The target is ribosome maturation factor RimP from Tumebacillus: MTMESLDMFEPVSGLEDLVQILETLFADDRVSVRLEMQMERGEAVTELVLAQFNGRLDLCDIVMSELEEEVALEFLFQEMSGPEEAEEPSVVTMPIDPQDTEVDLHEQKVTLESGLFTLTLTRLPKDLA

The starting design is a 64-residue minibinder: LKEYNLREREHKGKKYYSSPFPRIDEDGNEVYIEIKRLKGDTLTYKVYTETKDEVIEKEVTEEL

Predicted starting complex, target first:
Amino acid sequence: MTMESLDMFEPVSGLEDLVQILETLFADDRVSVRLEMQMERGEAVTELVLAQFNGRLDLCDIVMSELEEEVALEFLFQEMSGPEEAEEPSVVTMPIDPQDTEVDLHEQKVTLESGLFTLTLTRLPKDLA
Amino acid sequence: LKEYNLREREHKGKKYYSSPFPRIDEDGNEVYIEIKRLKGDTLTYKVYTETKDEVIEKEVTEEL
């Protein structure tokens, strides 16, 4: 029995494969979302948390600038907070550096690192049926 | 005056805004924008400006 994991992606086709994986792994499940950005202050490196919430993945899309020189992943989540107040979706965007992107895939967790950004998506157990 | 190239998009009948790409301001600093919420005609977002010495955070609320 041979098991293979995805270690590398080419710029465009690799992102399309990643989107399919994310949509499959997180279909109709609650997801913990965390987006971080690294900052350098002198010689120190710190992390700034740009977004942290729980929600359901509604859309994952690849977006490009007009000259196709810049690529990003764009996510829509239905944020779950207290009473159901899903008036507007929660938007998370993550710039993608095609030459500095790593993906770590586990059964219930995906960590995507690209450039200065790290996105962590963790599947949450279903508590109610 | 707002010059952040906000993209208005729609998914399943829901409008939303995004600014997916970093940009450069007049001083050469990289600028990142995170959309925090849209309630009615009021848009709230954060602007992160990375200068050589620091990152400046600013929260903005605008009427559309």
């Amino acid at each position: 029995m041979t098991m293979e994991s995805l270690d590398m992606f080419e710029p465009v086709s690799g992102l399309e494969d990643l989107v399919q994986i994310l949509e499959t792994l997180f279909a109709d499940d609650r997801v913990s979302v965390r987006l971080e950005m690294q900052m350098e202050r002198g010689e120190a490196v710190t992390e700034l948390v740009l977004a942290q919430f729980n929600g359901r993945l509604d859309l994952c899309d690849i977006v490009m600038s007009e000259l196709e020189e810049e690529v990003a992943l764009e996510f829509l989540f239905q944020e779950m907070s207290g009473p159901e107040e899903a008036e507007e979706p929660s938007v998370v965007t993550m710039p993608i550096d095609p030459q500095d992107t790593e993906v770590d895939l586990h059964e219930q967790k995906v960590t995507l690192e690209s450039g200065l950004f790290t996105l962590t998506l963790t599947r949450l157990p279903k508590d109610l049926a | 005056l707002k010059e952040y190239n906000l993209r208005e998009r729609e998914h399943k009948g829901k409008k939303y805004y995004s600014s997916p790409f970093p940009r450069i301001d007049e001083d050469g600093n990289e600028v990142y924008i995170e959309i925090k919420r849209l309630k009615g005609d009021t848009l709230t977002y954060k602007v992160y400006t990375e200068t050589k010495d620091e990152v400046i955070e600013k929260e903005v609320t605008e009427e559309l």

The site lies almost entirely on the target's β-strands. It offers hydrophobic surface around Leu59, Leu76 and Val91, around Val63 and Ala72, and around Met37, Met39, Leu48 and Leu50. Its charged residues include Asp58, Asp61, Glu74 and Arg41. All structures and outcomes described here are computed predictions that no experiment has verified.

Each round makes substitutions in the parent sequence, meaning the best binder so far.

## Round 1: positions 11 and 22

His11→Ile with Pro22→Phe is predicted to be very harmful. In the parent sequence, His11 hydrogen-bonds to the side chain and backbone of target Asp58 and rests against target Leu59 and Leu76, while Pro22 meets target Pro95. The variant cannot be placed reliably on the target. Isoleucine's side chain cannot form hydrogen bonds and phenylalanine may reshape the loop, so either could be responsible.

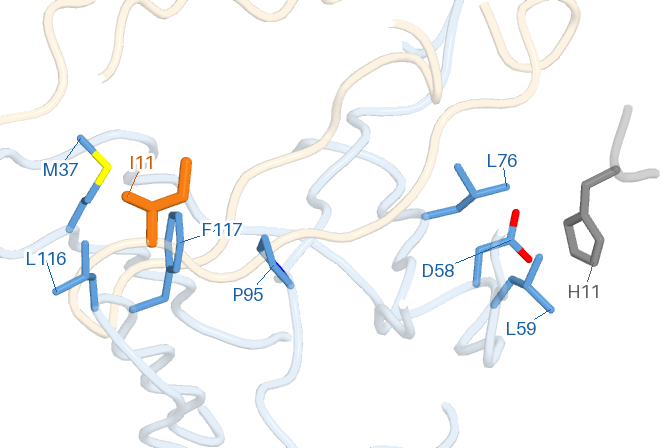
His11→Ile is overlaid on the parent pose near target Asp58, Leu59 and Leu76, with the old side chain gray, the new one orange and target residues blue. Each close-up shows one of several predicted models, with close polar atoms joined by dashes; the description keeps to bonds found in a majority of the models.

## Round 2: positions 36 and 48

Lys36→Met with Tyr48→Phe is predicted to be harmless but brings no gain, so the parent sequence stays. Neither side chain at binder position 36 keeps steady contact with the target. Phe48 covers target Leu48 and Leu50 as tyrosine does, suggesting that the ring matters more than its hydroxyl.

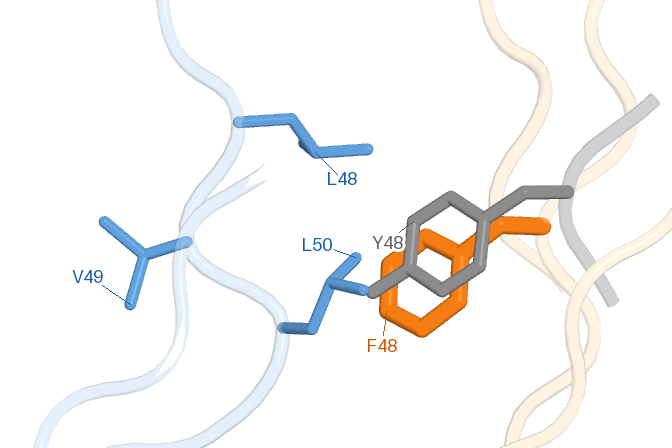
Tyr48→Phe is shown beside target Leu48, Val49 and Leu50.

## Round 3: positions 11 and 21

The calculation strongly disfavors His11→Leu with Phe21→Asn. Binder Phe21 reaches from a loop across target Val63 to Ser65 and Glu70 to Ala72, a broad patch that a small, polar asparagine would probably cover poorly. Leucine also cannot reproduce His11's hydrogen bonds to target Asp58. No dependable pose emerges to distinguish these explanations.

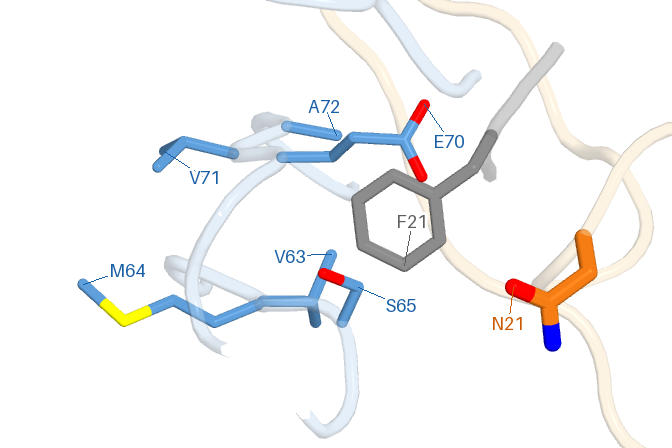
Phe21→Asn is overlaid on the parent pose near target Val63, Val71 and Ala72.

## Round 4: positions 20, 21 and 55

Together, Pro20→Met, Phe21→Asp and Val55→Tyr are predicted to be harmful. In the parent sequence, Pro20 touches target Val63 and Thr93, and Val55 touches target Met39. The new contacts are uncertain. Replacing the Phe21 ring with a negative charge near target Glu70 is one plausible cost.

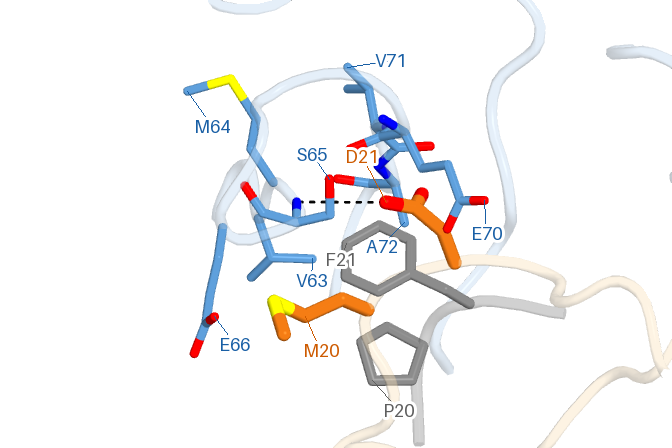
Phe21→Asp and Pro20→Met are shown with target Val63, Ser65, Glu70 and Ala72.

## Round 5: positions 12, 17 and 38

Lys12→Arg, Tyr17→Met and Leu38→Ile are disfavored as a set. Binder Lys12 forms a salt bridge from its loop to target Asp58, while Tyr17 and Leu38 only graze target Val91 and Glu88, respectively. Arginine keeps the charge and the variant has no reliable pose, so the contacts leave this result unexplained.

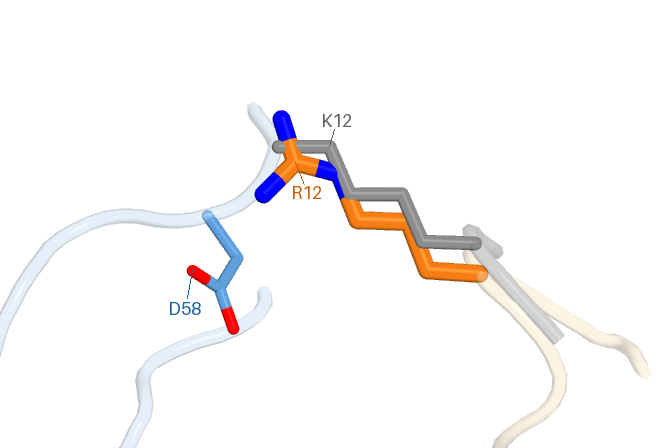
Lys12→Arg is shown with target Asp58.

## Round 6: positions 11, 17 and 32

The calculation disfavors His11→Arg, Tyr17→Met's counterpart Tyr17→Val, and Tyr32→Met in combination. Arginine might seem a natural partner for target Asp58, but it may fit the neighboring leucines less well than a compact histidine. The binder also gives up the Tyr32 ring that lies against target Met37 and Phe117. With the variant's placement uncertain, both explanations are tentative.

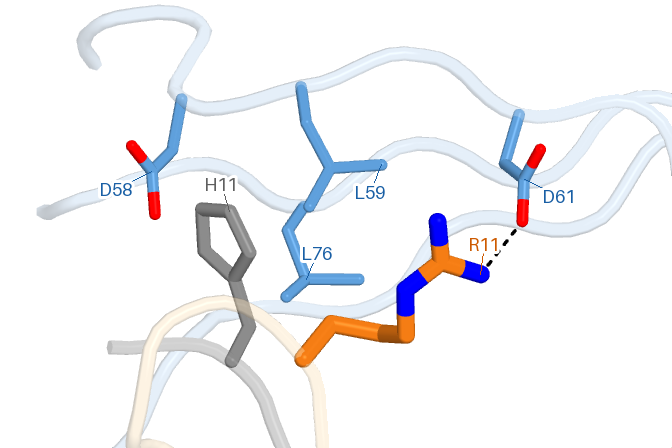
His11→Arg is shown among target Asp58, Leu59, Asp61 and Leu76.

## Round 7: positions 35 and 36

Ile35→Asn with Lys36→Met is predicted to be helpful, and both enter the parent sequence. Where binder Ile35 only brushes target Val91, Asn35 rests on target Ala51 and hydrogen-bonds to target Ser90. Both new residues make backbone-to-backbone hydrogen bonds with target Val91, as paired β-strands do. Next door, binder Glu34 gains contact with target Leu35 and Thr93, including a hydrogen bond to the latter's backbone.

Because Met36 brings no evident gain in round 2, asparagine may be what settles this segment against the target strand, although it is never tested alone.

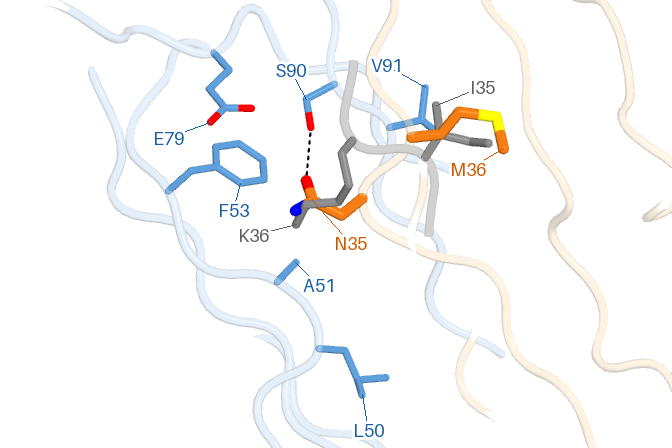
Ile35→Asn and Lys36→Met are shown near target Ala51, Ser90 and Val91, with the old binder overlaid on the new pose.

## Round 8: positions 9, 48 and 50

Arg9→Trp, Tyr48→Phe and Glu50→Asp are strongly favored by the calculation, and all are carried forward. On the binder's first strand, position 9 trades salt bridges with target Asp61 and Glu74 for packing against target Leu59, Glu74, Leu76 and Val91. Tryptophan seems suited to this mixed surface because its broad ring covers hydrophobic groups while its NH hydrogen-bonds to Glu74.

Whereas binder Glu50 hardly reaches target Met37, Asp50 lies against target Met39 and forms a salt bridge with target Arg41. Phe48 keeps its leucine contacts but loses a hydrogen bond to the backbone of target Leu50.

Elsewhere, binder Arg7 gains a salt bridge with target Glu74 and contact with target Val63, which binder Pro20 releases. Binder Tyr16 exchanges its hydrogen bond to Glu74 for contact with target Pro89, and His11 loses its bond to the backbone of target Asp58. The gain cannot be assigned to any single substitution.

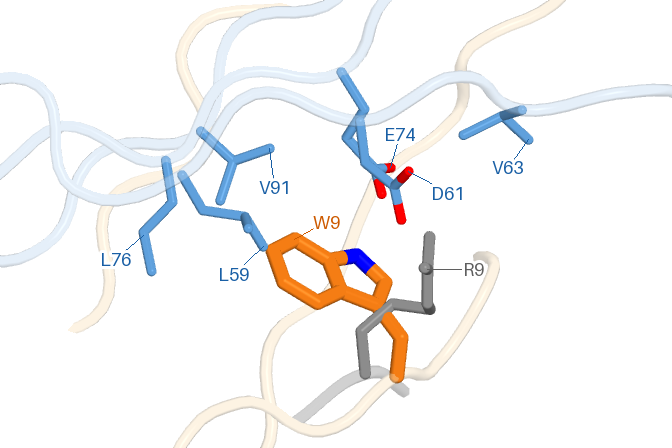
Arg9→Trp is shown with target Leu59, Asp61, Glu74, Leu76 and Val91.

## Round 9: positions 9, 20 and 35

Combining Trp9→Arg, Pro20→Leu and Asn35→Leu is predicted to be harmful. Arg9 recovers its salt bridges but gives up tryptophan's hydrophobic contacts, and Leu20 loses touch with target Thr93. Binder Leu35 keeps the backbone pairing and adds contact with target Phe53, but lacks the hydrogen bond to target Ser90. The gains apparently fail to repay the losses.

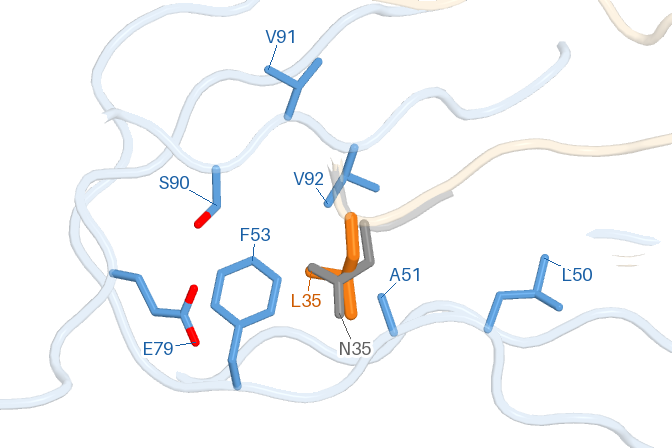
Asn35→Leu is shown near target Ala51, Phe53, Ser90 and Val91.

## Round 10: positions 16, 21 and 50

Tyr16→Phe, Phe21→Lys and Asp50→Asn are heavily disfavored, and the variant has no trustworthy pose. Phenylalanine could plausibly preserve Tyr16's contacts with target Leu76 and Pro89. Likelier costs are the missing ring at binder position 21 and the loss of the charge that pairs with target Arg41.

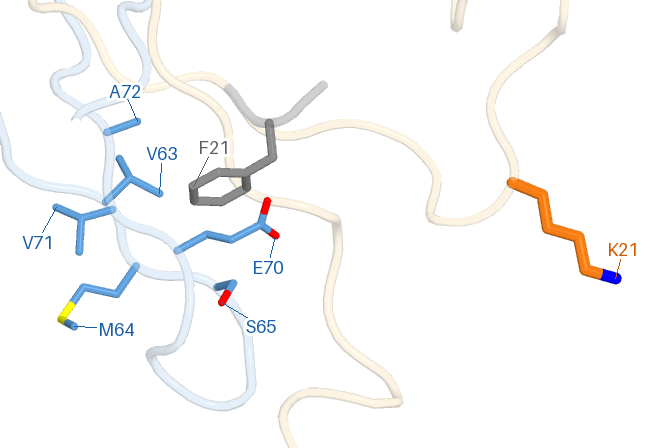
Phe21→Lys is overlaid on the parent pose near target Val63, Glu70 and Ala72.

## Round 11: positions 9, 18 and 54

The set Trp9→Tyr, Ser18→Ala and Glu54→Asp is predicted to be very harmful. In the parent sequence, Trp9 and Ser18 both hydrogen-bond to target Glu74. Alanine cannot do so, and tyrosine presents its donor differently. Binder Glu54 bonds to target Arg41 through its backbone, which aspartate could also do, but the new arrangement is too uncertain to check.

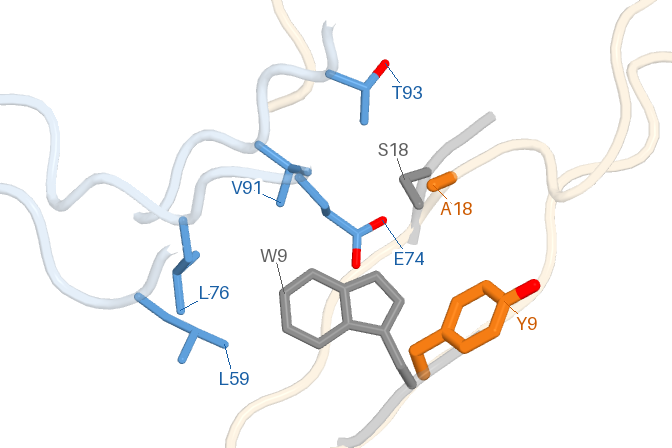
Trp9→Tyr and Ser18→Ala are overlaid on the parent pose near target Glu74, Leu76 and Val91.

## Round 12: positions 7, 21 and 51

The calculation strongly disfavors Arg7→Leu, Phe21→Met and Thr51→Val, and finds no convincing placement. Leucine cannot keep Arg7's salt bridge to target Glu74, and methionine, though hydrophobic, may be a poor replacement for a flat ring. Binder Thr51 bonds to target Arg41 through its backbone, so any effect there is probably indirect.

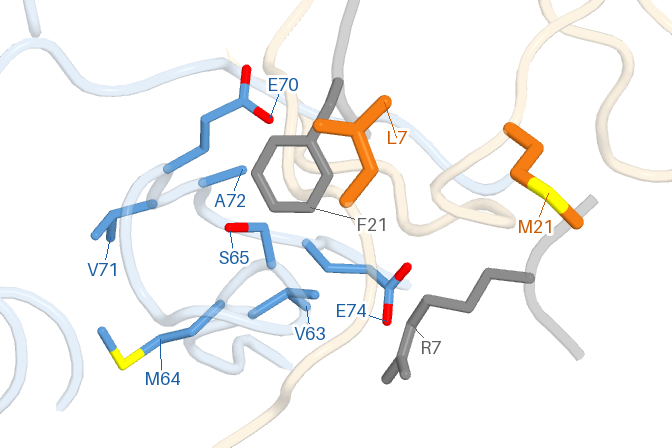
Phe21→Met and Arg7→Leu are overlaid on the parent pose near target Val63, Ala72 and Glu74.

## Round 13: positions 18 and 39

Ser18→Arg with Lys39→His is predicted to be highly harmful. Arg18 gains a salt bridge to target Glu74, but binder Trp9 loses its hydrogen bond to that residue. Binder Arg7 and Pro20 also part from target Val63 and Thr93, respectively, and His39 retains little of lysine's contact with target Glu88. A long side chain at position 18 may crowd its neighbors.

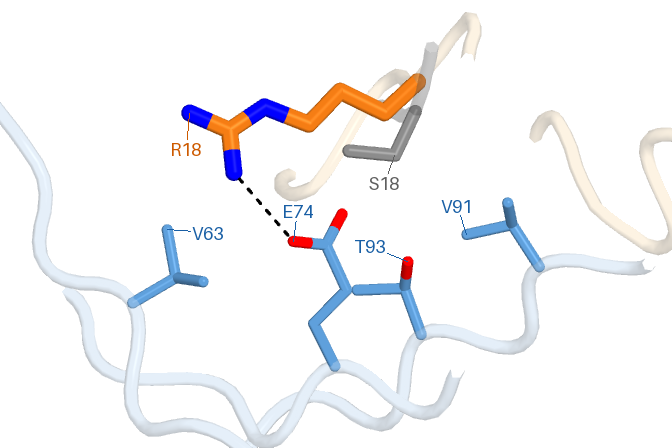
Ser18→Arg is shown with target Val63, Glu74, Val91 and Thr93.

## Round 14: positions 11, 38 and 48

His11→Thr, Leu38→Lys and Phe48→Leu are disfavored by the calculation. Thr11 loses target Asp58 and Leu59 and only skims Leu76, while binder Leu48 reaches target Leu50 alone. Backbone bonds also disappear between binder position 38 and target Pro89, binder Asn35 and target Val91, and binder Glu54 and target Arg41. The interface seems to loosen in several places at once.

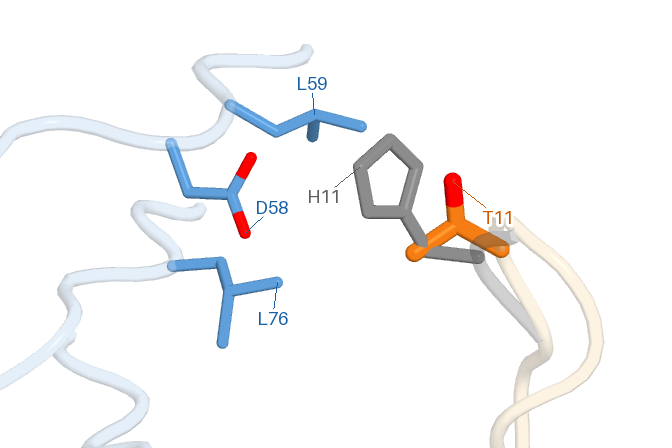
His11→Thr is shown beside target Asp58, Leu59 and Leu76.

## Round 15: positions 11 and 37

Pairing His11→Ile with Arg37→Asn is predicted to be very harmful. Isoleucine again removes a hydrogen-bond partner for target Asp58, and the shorter asparagine may miss target Ser90, which Arg37 lies against. The variant's own contacts cannot be read with confidence.

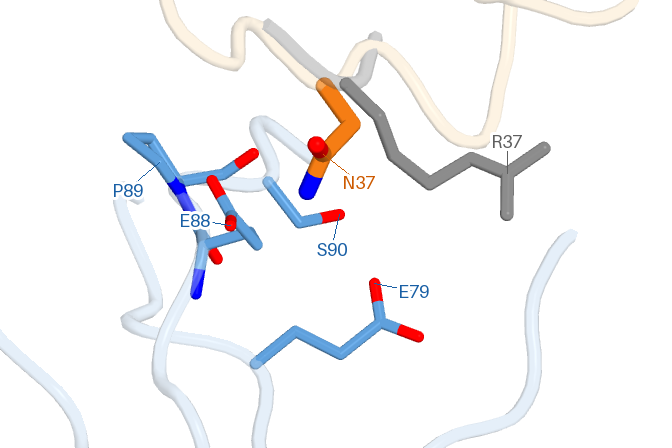
Arg37→Asn is overlaid on the parent pose near target Glu79, Glu88, Pro89 and Ser90.

## Round 16: positions 18, 34 and 48

Ser18→Val, Glu34→Gln and Phe48→Thr are strongly disfavored. Val18 touches target Glu74 and Val91 but lacks serine's hydrogen bond. Binder Arg7, Trp9 and Pro20 suffer the same losses as in round 13, again suggesting crowding. Gln34 loses the bond to the side chain of target Thr93, and Thr48 no longer reaches target Leu48. A new bond from binder Lys46 to the backbone of target Val49 apparently does not compensate.

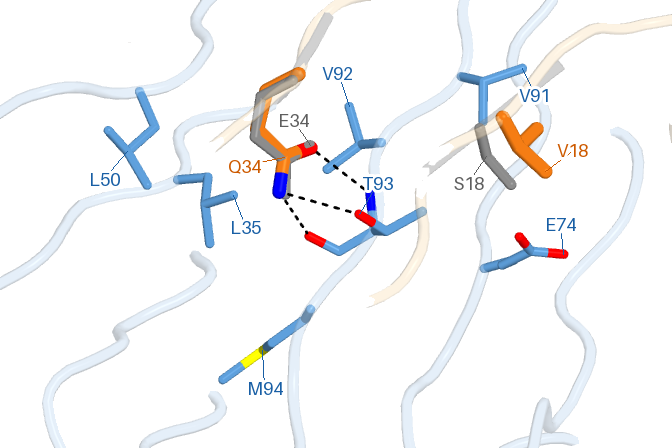
Glu34→Gln and Ser18→Val are shown with target Leu35, Leu50, Glu74, Val91 and Thr93.

## What the target asks of a binder

The best design, strongly favored over the start, comes from round 8 and carries Arg9→Trp, Ile35→Asn, Lys36→Met, Tyr48→Phe and Glu50→Asp: LKEYNLREWEHKGKKYYSSPFPRIDEDGNEVYIENMRLKGDTLTYKVFTDTKDEVIEKEVTEEL

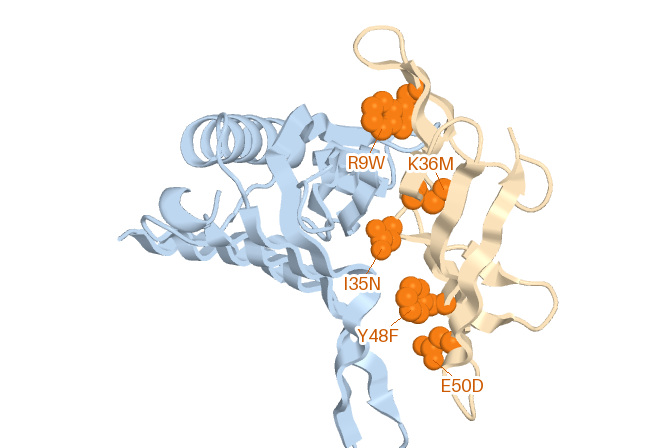
The final complex shows the target in pale blue and the binder in pale orange, with side chains that differ from the start as orange spheres.

The final interface is confidently modelled, but every round combines substitutions, so preferences at single positions are inferences. Where target Asp58 and Glu74 border hydrophobic surface, the predictions favor binder rings that both pack and hydrogen-bond, namely Trp9 and His11. These are supported by positive charges at Arg7 and Lys12 and a small hydroxyl side chain at Ser18.

The predictions also favor aromatic rings at binder position 21, over target Val63 and Ala72, and at position 48, over target Leu48 and Leu50. In the middle of the binder, they favor backbone pairing of residues 35, 36 and 38 with target Val91 and Pro89, with Asn35 and Glu34 bonding to target Ser90 and Thr93. A short acidic residue at binder position 50 appears to suit target Arg41.

The calculation disfavors every variant that replaces binder His11, Ser18 or Phe21, or removes the ring at position 48. It also cautions against gaining a salt bridge at the expense of the packing and hydrogen bonds around it.